**Researcher:** The target is a DUF7455 domain-containing protein from Actinomycetes, possibly just one domain: MPDIATTPPISLPLTASDRCDRCGAAAKVRAVLPNGGELLFCRHHFNEHEARLVEMQATVDQSAGELV

The starting antibody Fv is: VH: EVQLQQSGAELVRAGSSVKMSCKASGYTFTDYEMNWVKQRPGQGLEWIGYILTFSGRTKYNEKFKGKTTLTVDKSSSTAYMQLRSLTSEDSAVYFCARGPDPLQPGWFEYWGQGTTLTVSS VL: DISMTQGTSSLSARLGDRVTISCRASQDISNYLNWYQQKPDGTVSLLIYYASKLQSGVPSRFSGSGSGTDYSLTISTLEQEDIATYFCQQDYLFPFTFGGGTKLEIK

Computed backbone of the complex, before any changes:
């Protein structure tokens, strides 16, 4: 179970065409903020912001393996 | 010092398109989203949408989908808004406004001076 | 969409008065409420965010309060430079929405 809220949204899996909103590398994490805002992160930028995402109660969906 | 400098007033005919600009300085442009807000004469403010300035991904108020296209040029630290199929309802002052942080896109900490658009028939 | 209502569109007060401007949301917005000032020349600036937090550089005579659906902006001692229109805005859910504004004049 991820350390962040694990009720992932029903959304399309991340693909190679999905890019980090901070650097343009392949996105590995989709974060949905409580207000409905969506950010895509590579591992580096997810790690950099993880504590804030937990504090904000963001819903995190990672592309590694299926969560179903 | 953070500054958002918007392009000058526009007078355009109904049915045409217009593209206005918002040039940012005093901060790392790609670290923050850019929001756009409409103010009609004697009316309140309406949020149009934002653009994530590094990736170009957008979120629009549903009212403005199809009307509005947001883009950026990272090399010039400039955000753009294009309005299409102009009508008199599009006559307004348009602001760009920077949010505090892409992780907290909510309040608009810095505002441009506004671009006045007048649509003539 | 969450609608934001500022019950008074225009307000006159004297220099030195305590002025309170109200804002009501159509649902609980959990303090995700911001206040902006638009000067007569059209310039807009942030005053208050998260219901009660004062933006850097804003005079301490401005304060925000409230919770749930009901919020207020207070100017403790009105000054000439406070002639402006004041807008509330919720950032709880998209689309972000603004109140209709309250124009403040000095009589």
């Amino acid at each position: 179970m991820p350390d962040i809220a694990t009720t992932p949204p029903i959304s399309l899996p991340l693909t190679a065409s999905d890019r980090c909103d901070r650097c343009g590398a392949a996105a590995k994490v989709r974060a949905v903020l409580p207000n409905g805002g969506e950010l895509l992160f590579c591992r580096h930028h997810f790690n950099e912001h993880e504590a804030r995402l937990v504090e904000m109660q963001a819903t995190v969906d990672q592309s590694a393996g299926e969560l179903v | 010092e953070v500054q958002l400098q918007q392009s000058g007033a526009e007078l355009v005919r109904a049915g045409s398109s217009v593209k206005m600009s918002c040039k940012a300085s005093g901060y790392t442009f790609t670290d923050y989203e850019m929001n756009w807000v409409k103010q009609r004469p004697g009316q309140g403010l309406e949020w149009i949408g934002y653009i994530l300035t590094f990736s170009g991904r957008t979120k629009y108020n549903e009212k403005f989908k199809g009307k509005t296209t947001l883009t950026v040029d990272k090399s010039s630290s400039t955000a753009y808004m294009q309005l299409r199929s102009l009508t008199s309802e599009d006559s307004a002052v348009y602001f760009c406004a920077r949010g505090p942080d892409p992780l907290q896109p909510g309040w608009f900490e810095y505002w441009g001076q506004g671009t006045t658009l007048t649509v003539s028939s | 969409d969450i609608s934001m209502t500022q019950g008074t569109s225009s307000l006159s007060a004297r220099l030195g008065d305590r002025v309170t401007i109200s804002c009501r949301a159509s649902q609980d917005i959990s303090n995700y409420l911001n206040w902006y000032q638009q000067k007569p020349d059209g310039t807009v600036s942030l005053l208050i965010y998260y219901a009660s937090k004062l933006q850097s550089g804003v005079p301490s005579r401005f304060s925000g309060s409230g919770s749930g659906t009901d919020y207020s902006l207070t100017i403790s001692t009105l000054e000439q430079e406070d002639i402006a229109t004041y807008f509330c805005q919720q950032d709880y859910l998209f689309p972000f929405t603004f109140g209709g504004g309250t124009k403040l004049e000095i009589k």

How does it sit?

**Modeller:** All structures and binding outcomes here are computed estimates, not measurements. Numbering is sequential along each chain; H: and L: mark the heavy and light chains, and target residues have no prefix.

CDR-H2 covers the loop around Asp21, with H:Arg57 forming salt bridges to Asp21 and Glu38, while H:Asp31 pairs with Arg22. In CDR-H3, H:Asp101 pairs with Arg52, and H:Leu103 lies between a strand and a helix. CDR-L3 meets Asn35 through Gly37.

**Researcher:** What comes of the first step, H:Leu52His with H:Phe54Leu?

**Modeller:** H:Leu52 rests against Asp21 and Leu39, and H:Phe54 against Asp21, Arg22 and Cys23. Predicted affinity is about unchanged, so the starting design remains the current lead. The model cannot place the new residues reliably, so contacts offer no explanation.

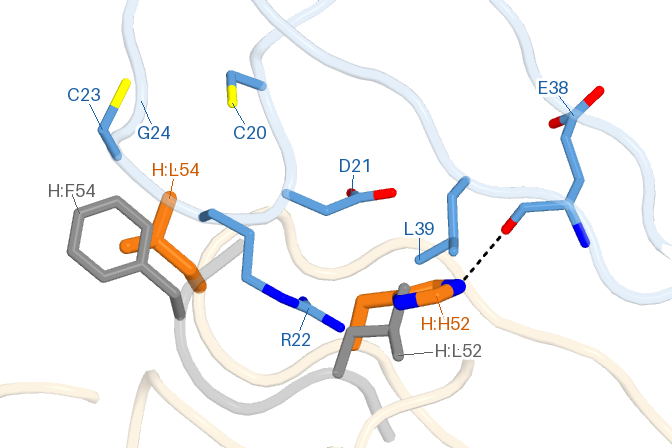
H:Leu52His and H:Phe54Leu near Asp21, Arg22 and Leu39, with old side chains gray, new ones orange and target residues blue. Throughout, dashed lines are the polar contacts of just the one model drawn; the text counts only contacts that most of the models share.

**Researcher:** And H:Glu109Asp with L:Phe94Ala?

**Modeller:** H:Glu109 has no steady contact; L:Phe94 covers Asn35, Gly36 and Gly37 and shares a backbone hydrogen bond with Asn35. The modelled interface improves greatly, and both mutations carry forward. Alanine keeps that bond, H:Asp109 stays unengaged, H:Lys59 gains packing and a hydrogen bond at Gly36, and H:Leu103 reaches Leu53. Removing the ring may let the antibody settle closer, though neither mutation is isolated.

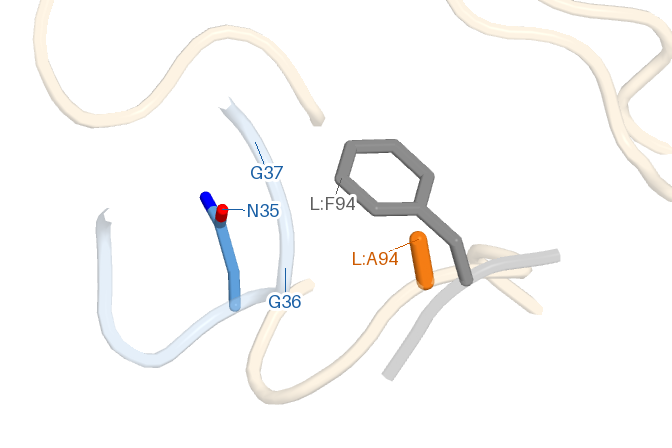
L:Phe94Ala beside Asn35, Gly36 and Gly37.

**Researcher:** What about H:Pro105Asp with L:Ala94Phe?

**Modeller:** The proline grazes Asn35, to which the alanine's backbone bonds. Predicted affinity falls sharply, and the current lead stands. No reliable pose emerges; the returning bulk or the added charge could be responsible.

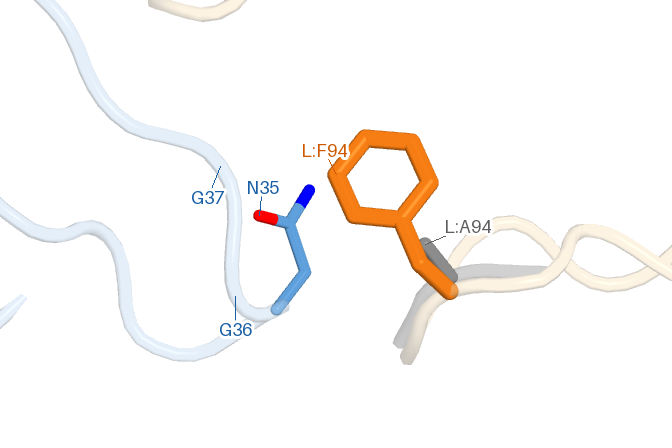
L:Ala94Phe beside Asn35, Gly36 and Gly37.

**Researcher:** H:Pro102Leu, L:Tyr92Phe and L:Ala94Phe together?

**Modeller:** H:Pro102 lightly touches Arg22, Leu33, Leu39 and His49, L:Tyr92 brushes Pro34 and Asn35, and L:Ala94 bonds to Asn35. By the model, this variant is far less likely to bind, and it is dropped. Its placement is uncertain, but L:Phe94 is again a suspect.

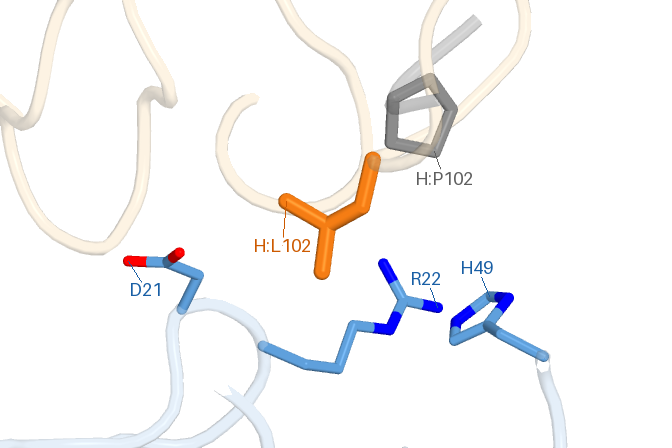
H:Pro102Leu near Asp21, Arg22 and His49.

**Researcher:** Suppose H:Pro102Leu comes with H:Phe54Ile?

**Modeller:** That replaces the same lightly engaged proline and the ring lying over Asp21 through Cys23. The modelled interface deteriorates badly, so neither is kept. Without a trustworthy pose, one can only guess that isoleucine, branched close to its backbone, fits this loop poorly.

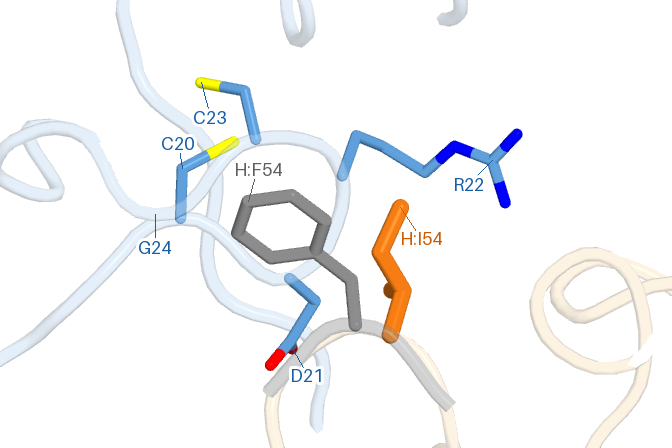
H:Phe54Ile beside the loop from Cys20 to Gly24.

**Researcher:** How about H:Gly99Ser, L:Tyr92Phe and L:Ala94Val?

**Modeller:** The glycine has no steady contact, the tyrosine skims Pro34 and Asn35, and the alanine bonds to Asn35. Predicted affinity rises, making this the current lead. The new residues contact the target much as before, while H:Pro102 settles against Arg22 and H:Lys59 loses its Gly36 packing. Valine is evidently tolerated, but the contacts do not reveal which mutation helps.

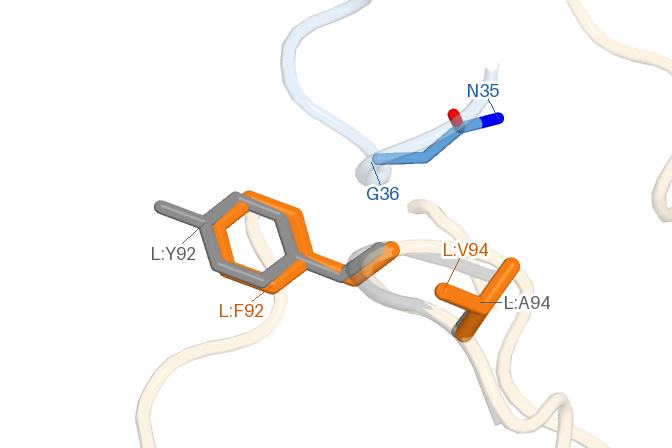
L:Ala94Val and L:Tyr92Phe near Asn35 and Gly36.

**Researcher:** Then H:Tyr50Leu with L:Phe92Tyr?

**Modeller:** H:Tyr50 just reaches Gly37 and Glu38, and L:Phe92 just reaches Pro34 and Asn35. The model rates binding less likely, so the current lead holds. Leucine makes no lasting contact, and tyrosine brushes only Asn35. Even such faint contacts may contribute.

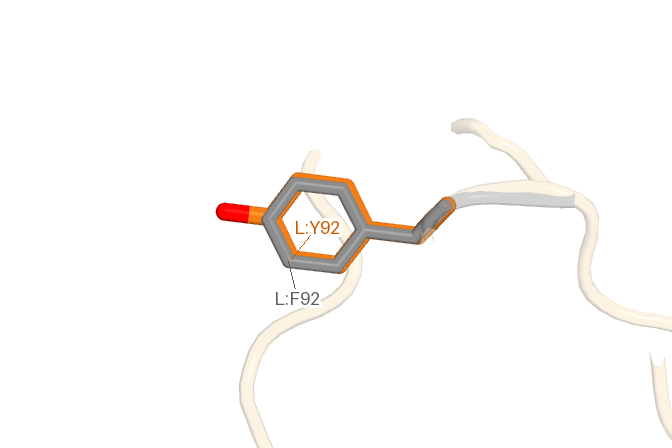
L:Phe92Tyr, with no target residue close enough to draw.

**Researcher:** What do H:Asp101Gln and H:Leu103Trp do?

**Modeller:** The aspartate pairs with Arg52, and the leucine nestles against the helix at His49, Arg52, Leu53 and Met56. Predicted affinity falls steeply, and both are discarded. The pose is unresolved, but glutamine cannot form a salt bridge, and tryptophan may be too large here.

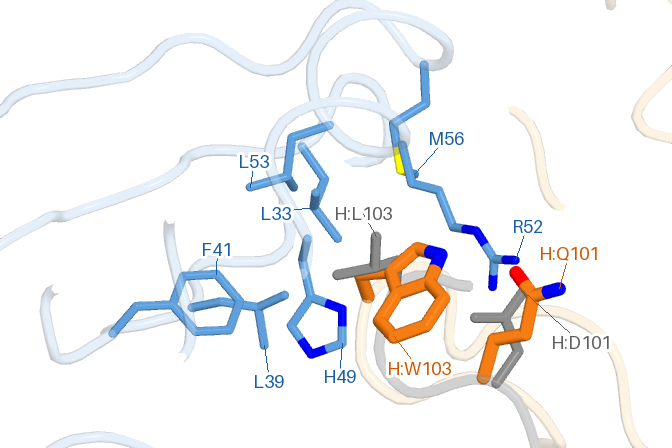
H:Asp101Gln and H:Leu103Trp near Leu39, His49, Arg52 and Met56.

**Researcher:** And H:Tyr50Arg, L:Phe92Leu and L:Phe96Tyr?

**Modeller:** All three rings make glancing contacts: H:Tyr50 with Gly37 and Glu38, L:Phe92 with Pro34 and Asn35, L:Phe96 with Asn35. The modelled interface deteriorates greatly, leaving the current lead in place. L:Tyr96 gains a hydrogen bond to Asn35, but arginine only grazes Glu38, and leucine only Asn35. Arg22 loses both its salt bridge with H:Glu33 and its packing with H:Pro102, which may outweigh the new bond.

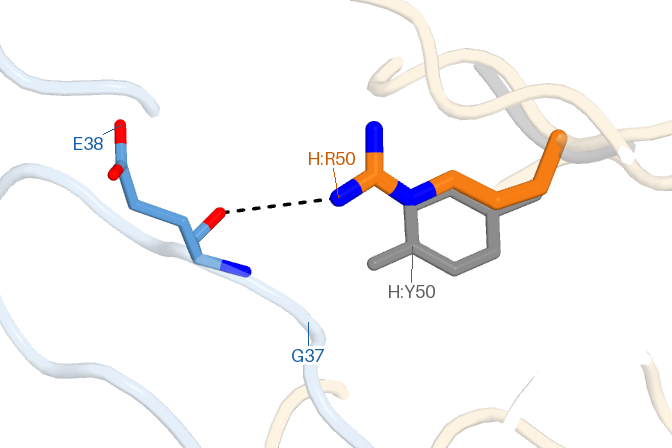
H:Tyr50Arg beside Gly37 and Glu38.

**Researcher:** What if L:Phe96Tyr accompanies H:Ser55Asn?

**Modeller:** The phenylalanine skims Asn35, while the serine sits against Asp21 and hydrogen-bonds to it. Binding becomes much less likely by the model, and the pair is dropped. There is no dependable pose. Asparagine may overfill the serine's space, though L:Tyr96 could also be responsible.

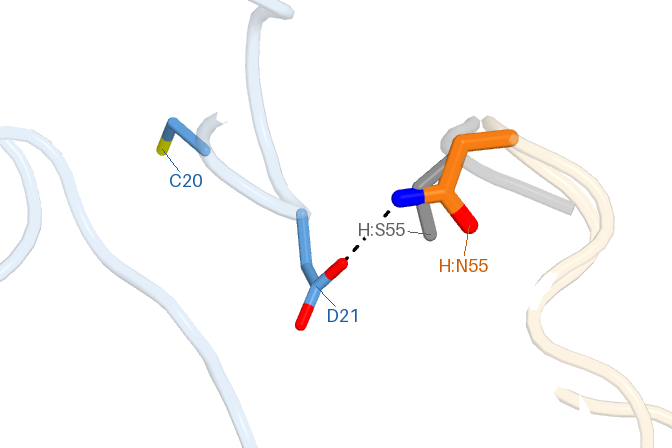
H:Ser55Asn beside Cys20 and Asp21.

**Researcher:** How do H:Asp109Glu, L:Phe92Tyr and L:Val94Phe fare?

**Modeller:** H:Asp109 has no steady contact, L:Phe92 brushes Pro34 and Asn35, and L:Val94 holds the Asn35 backbone bond. Predicted affinity falls a long way, so none is retained. Glutamate stays unengaged, and tyrosine grazes only Asn35. L:Phe94 covers Asn35 through Gly37 again but loses the bond, supporting the idea that a ring crowds this stretch.

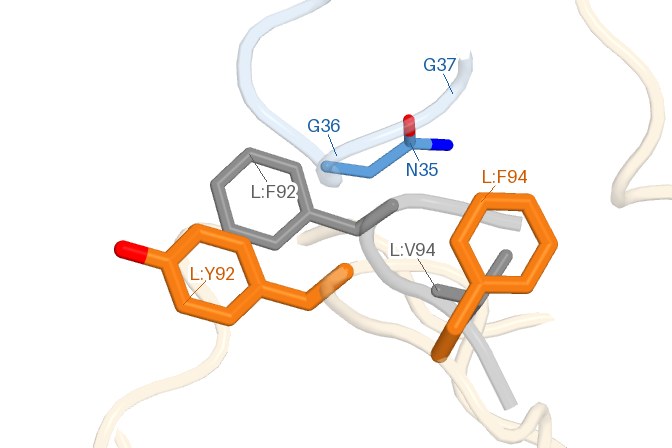
L:Val94Phe and L:Phe92Tyr near Asn35, Gly36 and Gly37.

**Researcher:** What about H:Glu33Tyr with H:Arg57Trp?

**Modeller:** The glutamate pairs with Arg22; the arginine pairs with Asp21 and Glu38 and leans on Leu40. The modelled interface deteriorates severely, and the current lead stays. Tyrosine now lies against Leu39, tryptophan against Glu38, and H:Leu103 gains Phe41. This packing apparently cannot replace the lost charge pairing.

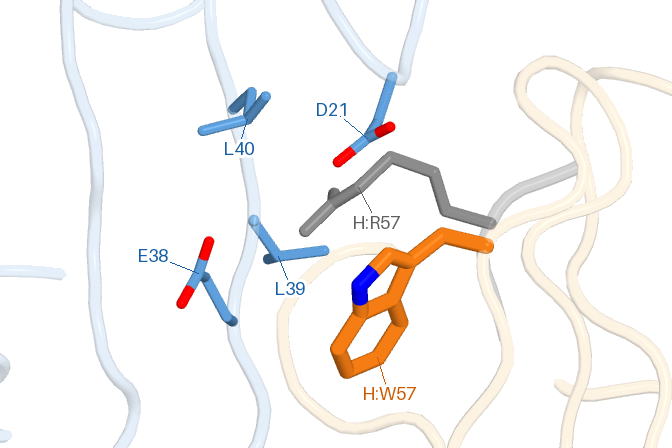
H:Arg57Trp near Asp21, Glu38, Leu39 and Leu40.

**Researcher:** And H:Leu103Glu with H:Gln104His?

**Modeller:** The leucine contacts His49, Arg52, Leu53 and Met56; the glutamine skims Asn35 and Met56. The model finds this design far less likely to bind, so it is set aside. Glutamate keeps those helix contacts, adding a His49 hydrogen bond and an Arg52 salt bridge. Histidine presses on Asn35 and Met56, while H:Pro102 loses its Arg22 packing. Stripping water from a carboxylate beside nonpolar residues probably costs more than the new bonds repay.

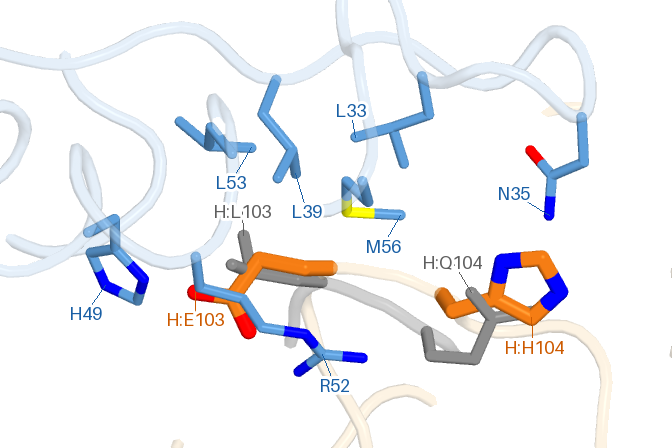
H:Leu103Glu and H:Gln104His near Asn35, His49, Arg52, Leu53 and Met56.

**Researcher:** What happens with H:Phe54Met and H:Pro102Leu?

**Modeller:** The phenylalanine spans Asp21 through Gly24, and the proline rests on Arg22. Predicted affinity rises, and this becomes the current lead. Methionine keeps the loop contacts, while H:Leu102 touches Arg22, Leu39 and Phe41. H:Leu103 gains a backbone hydrogen bond to Asn35 and contact with Leu39, which H:Leu52 loses. H:Leu102 plausibly covers a hydrophobic patch on the strand, so its earlier poor showings may reflect the accompanying mutations or the older background.

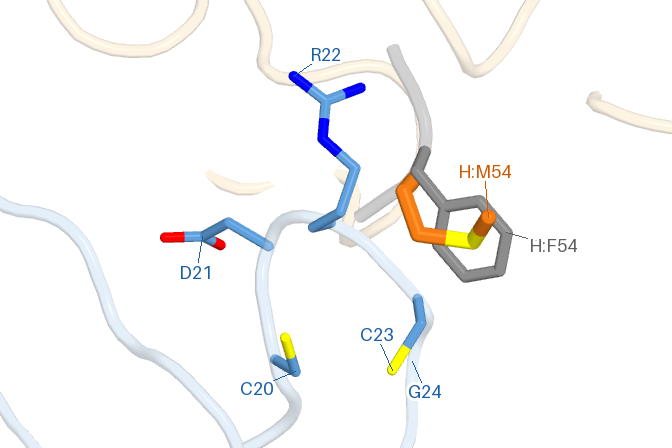
H:Phe54Met beside the loop from Cys20 to Gly24.

**Researcher:** And H:Met54Trp with H:Pro105Leu?

**Modeller:** The methionine lies along Asp21 through Gly24, and the proline grazes Asn35. The modelled interface deteriorates sharply; neither mutation is kept. Tryptophan retains the loop contacts and hydrogen-bonds to the Cys23 backbone, while H:Leu105 has no steady contact. H:Thr30 bonds to Arg22, H:Tyr50 bonds to Glu38, and H:Leu52 regains Leu39, but H:Leu103 loses its Asn35 bond and Leu39 packing. The gains may come at the expense of CDR-H3's fit.

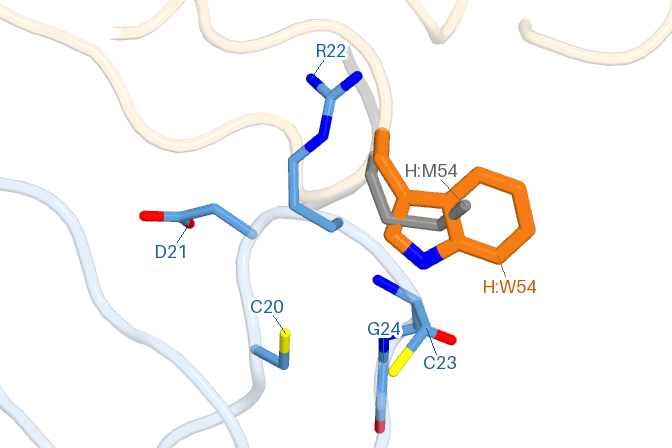
H:Met54Trp beside the loop from Cys20 to Gly24.

**Researcher:** Which design is best overall?

**Modeller:** The one carrying H:Phe54Met, H:Gly99Ser, H:Pro102Leu, H:Glu109Asp, L:Tyr92Phe and L:Phe94Val. Its interface is confidently predicted, and by the model it is far more likely to bind than the start. Its sequence is: VH: EVQLQQSGAELVRAGSSVKMSCKASGYTFTDYEMNWVKQRPGQGLEWIGYILTMSGRTKYNEKFKGKTTLTVDKSSSTAYMQLRSLTSEDSAVYFCARSPDLLQPGWFDYWGQGTTLTVSS VL: DISMTQGTSSLSARLGDRVTISCRASQDISNYLNWYQQKPDGTVSLLIYYASKLQSGVPSRFSGSGSGTDYSLTISTLEQEDIATYFCQQDFLVPFTFGGGTKLEIK

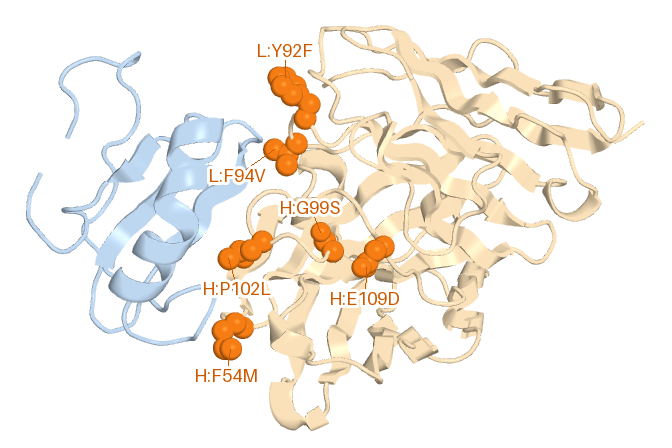
The final complex, with the target pale blue, the binder pale orange and side chains that differ from the start as orange spheres.

**Researcher:** So what does this target want from a binder?

**Modeller:** Mutations come in groups here, so individual preferences are inferences. The predictions favor complementary charges: H:Arg57 against Asp21 and Glu38, H:Asp101 against Arg52, and acidic CDR-H1 residues near Arg22. Along the Asp21 loop they favor small, polar H:Ser55 and flexible H:Met54. Leucines at H:102 and H:103 suit the nonpolar surface of strand and helix, while alanine or valine at L:94 preserves the Asn35 backbone bond, with H:Lys59 bonding to Gly36 nearby.

They disfavor phenylalanine at L:94, tyrosine at L:96, isoleucine or tryptophan at H:54, charge or extra bulk at H:103, and trading salt bridges for aromatic packing.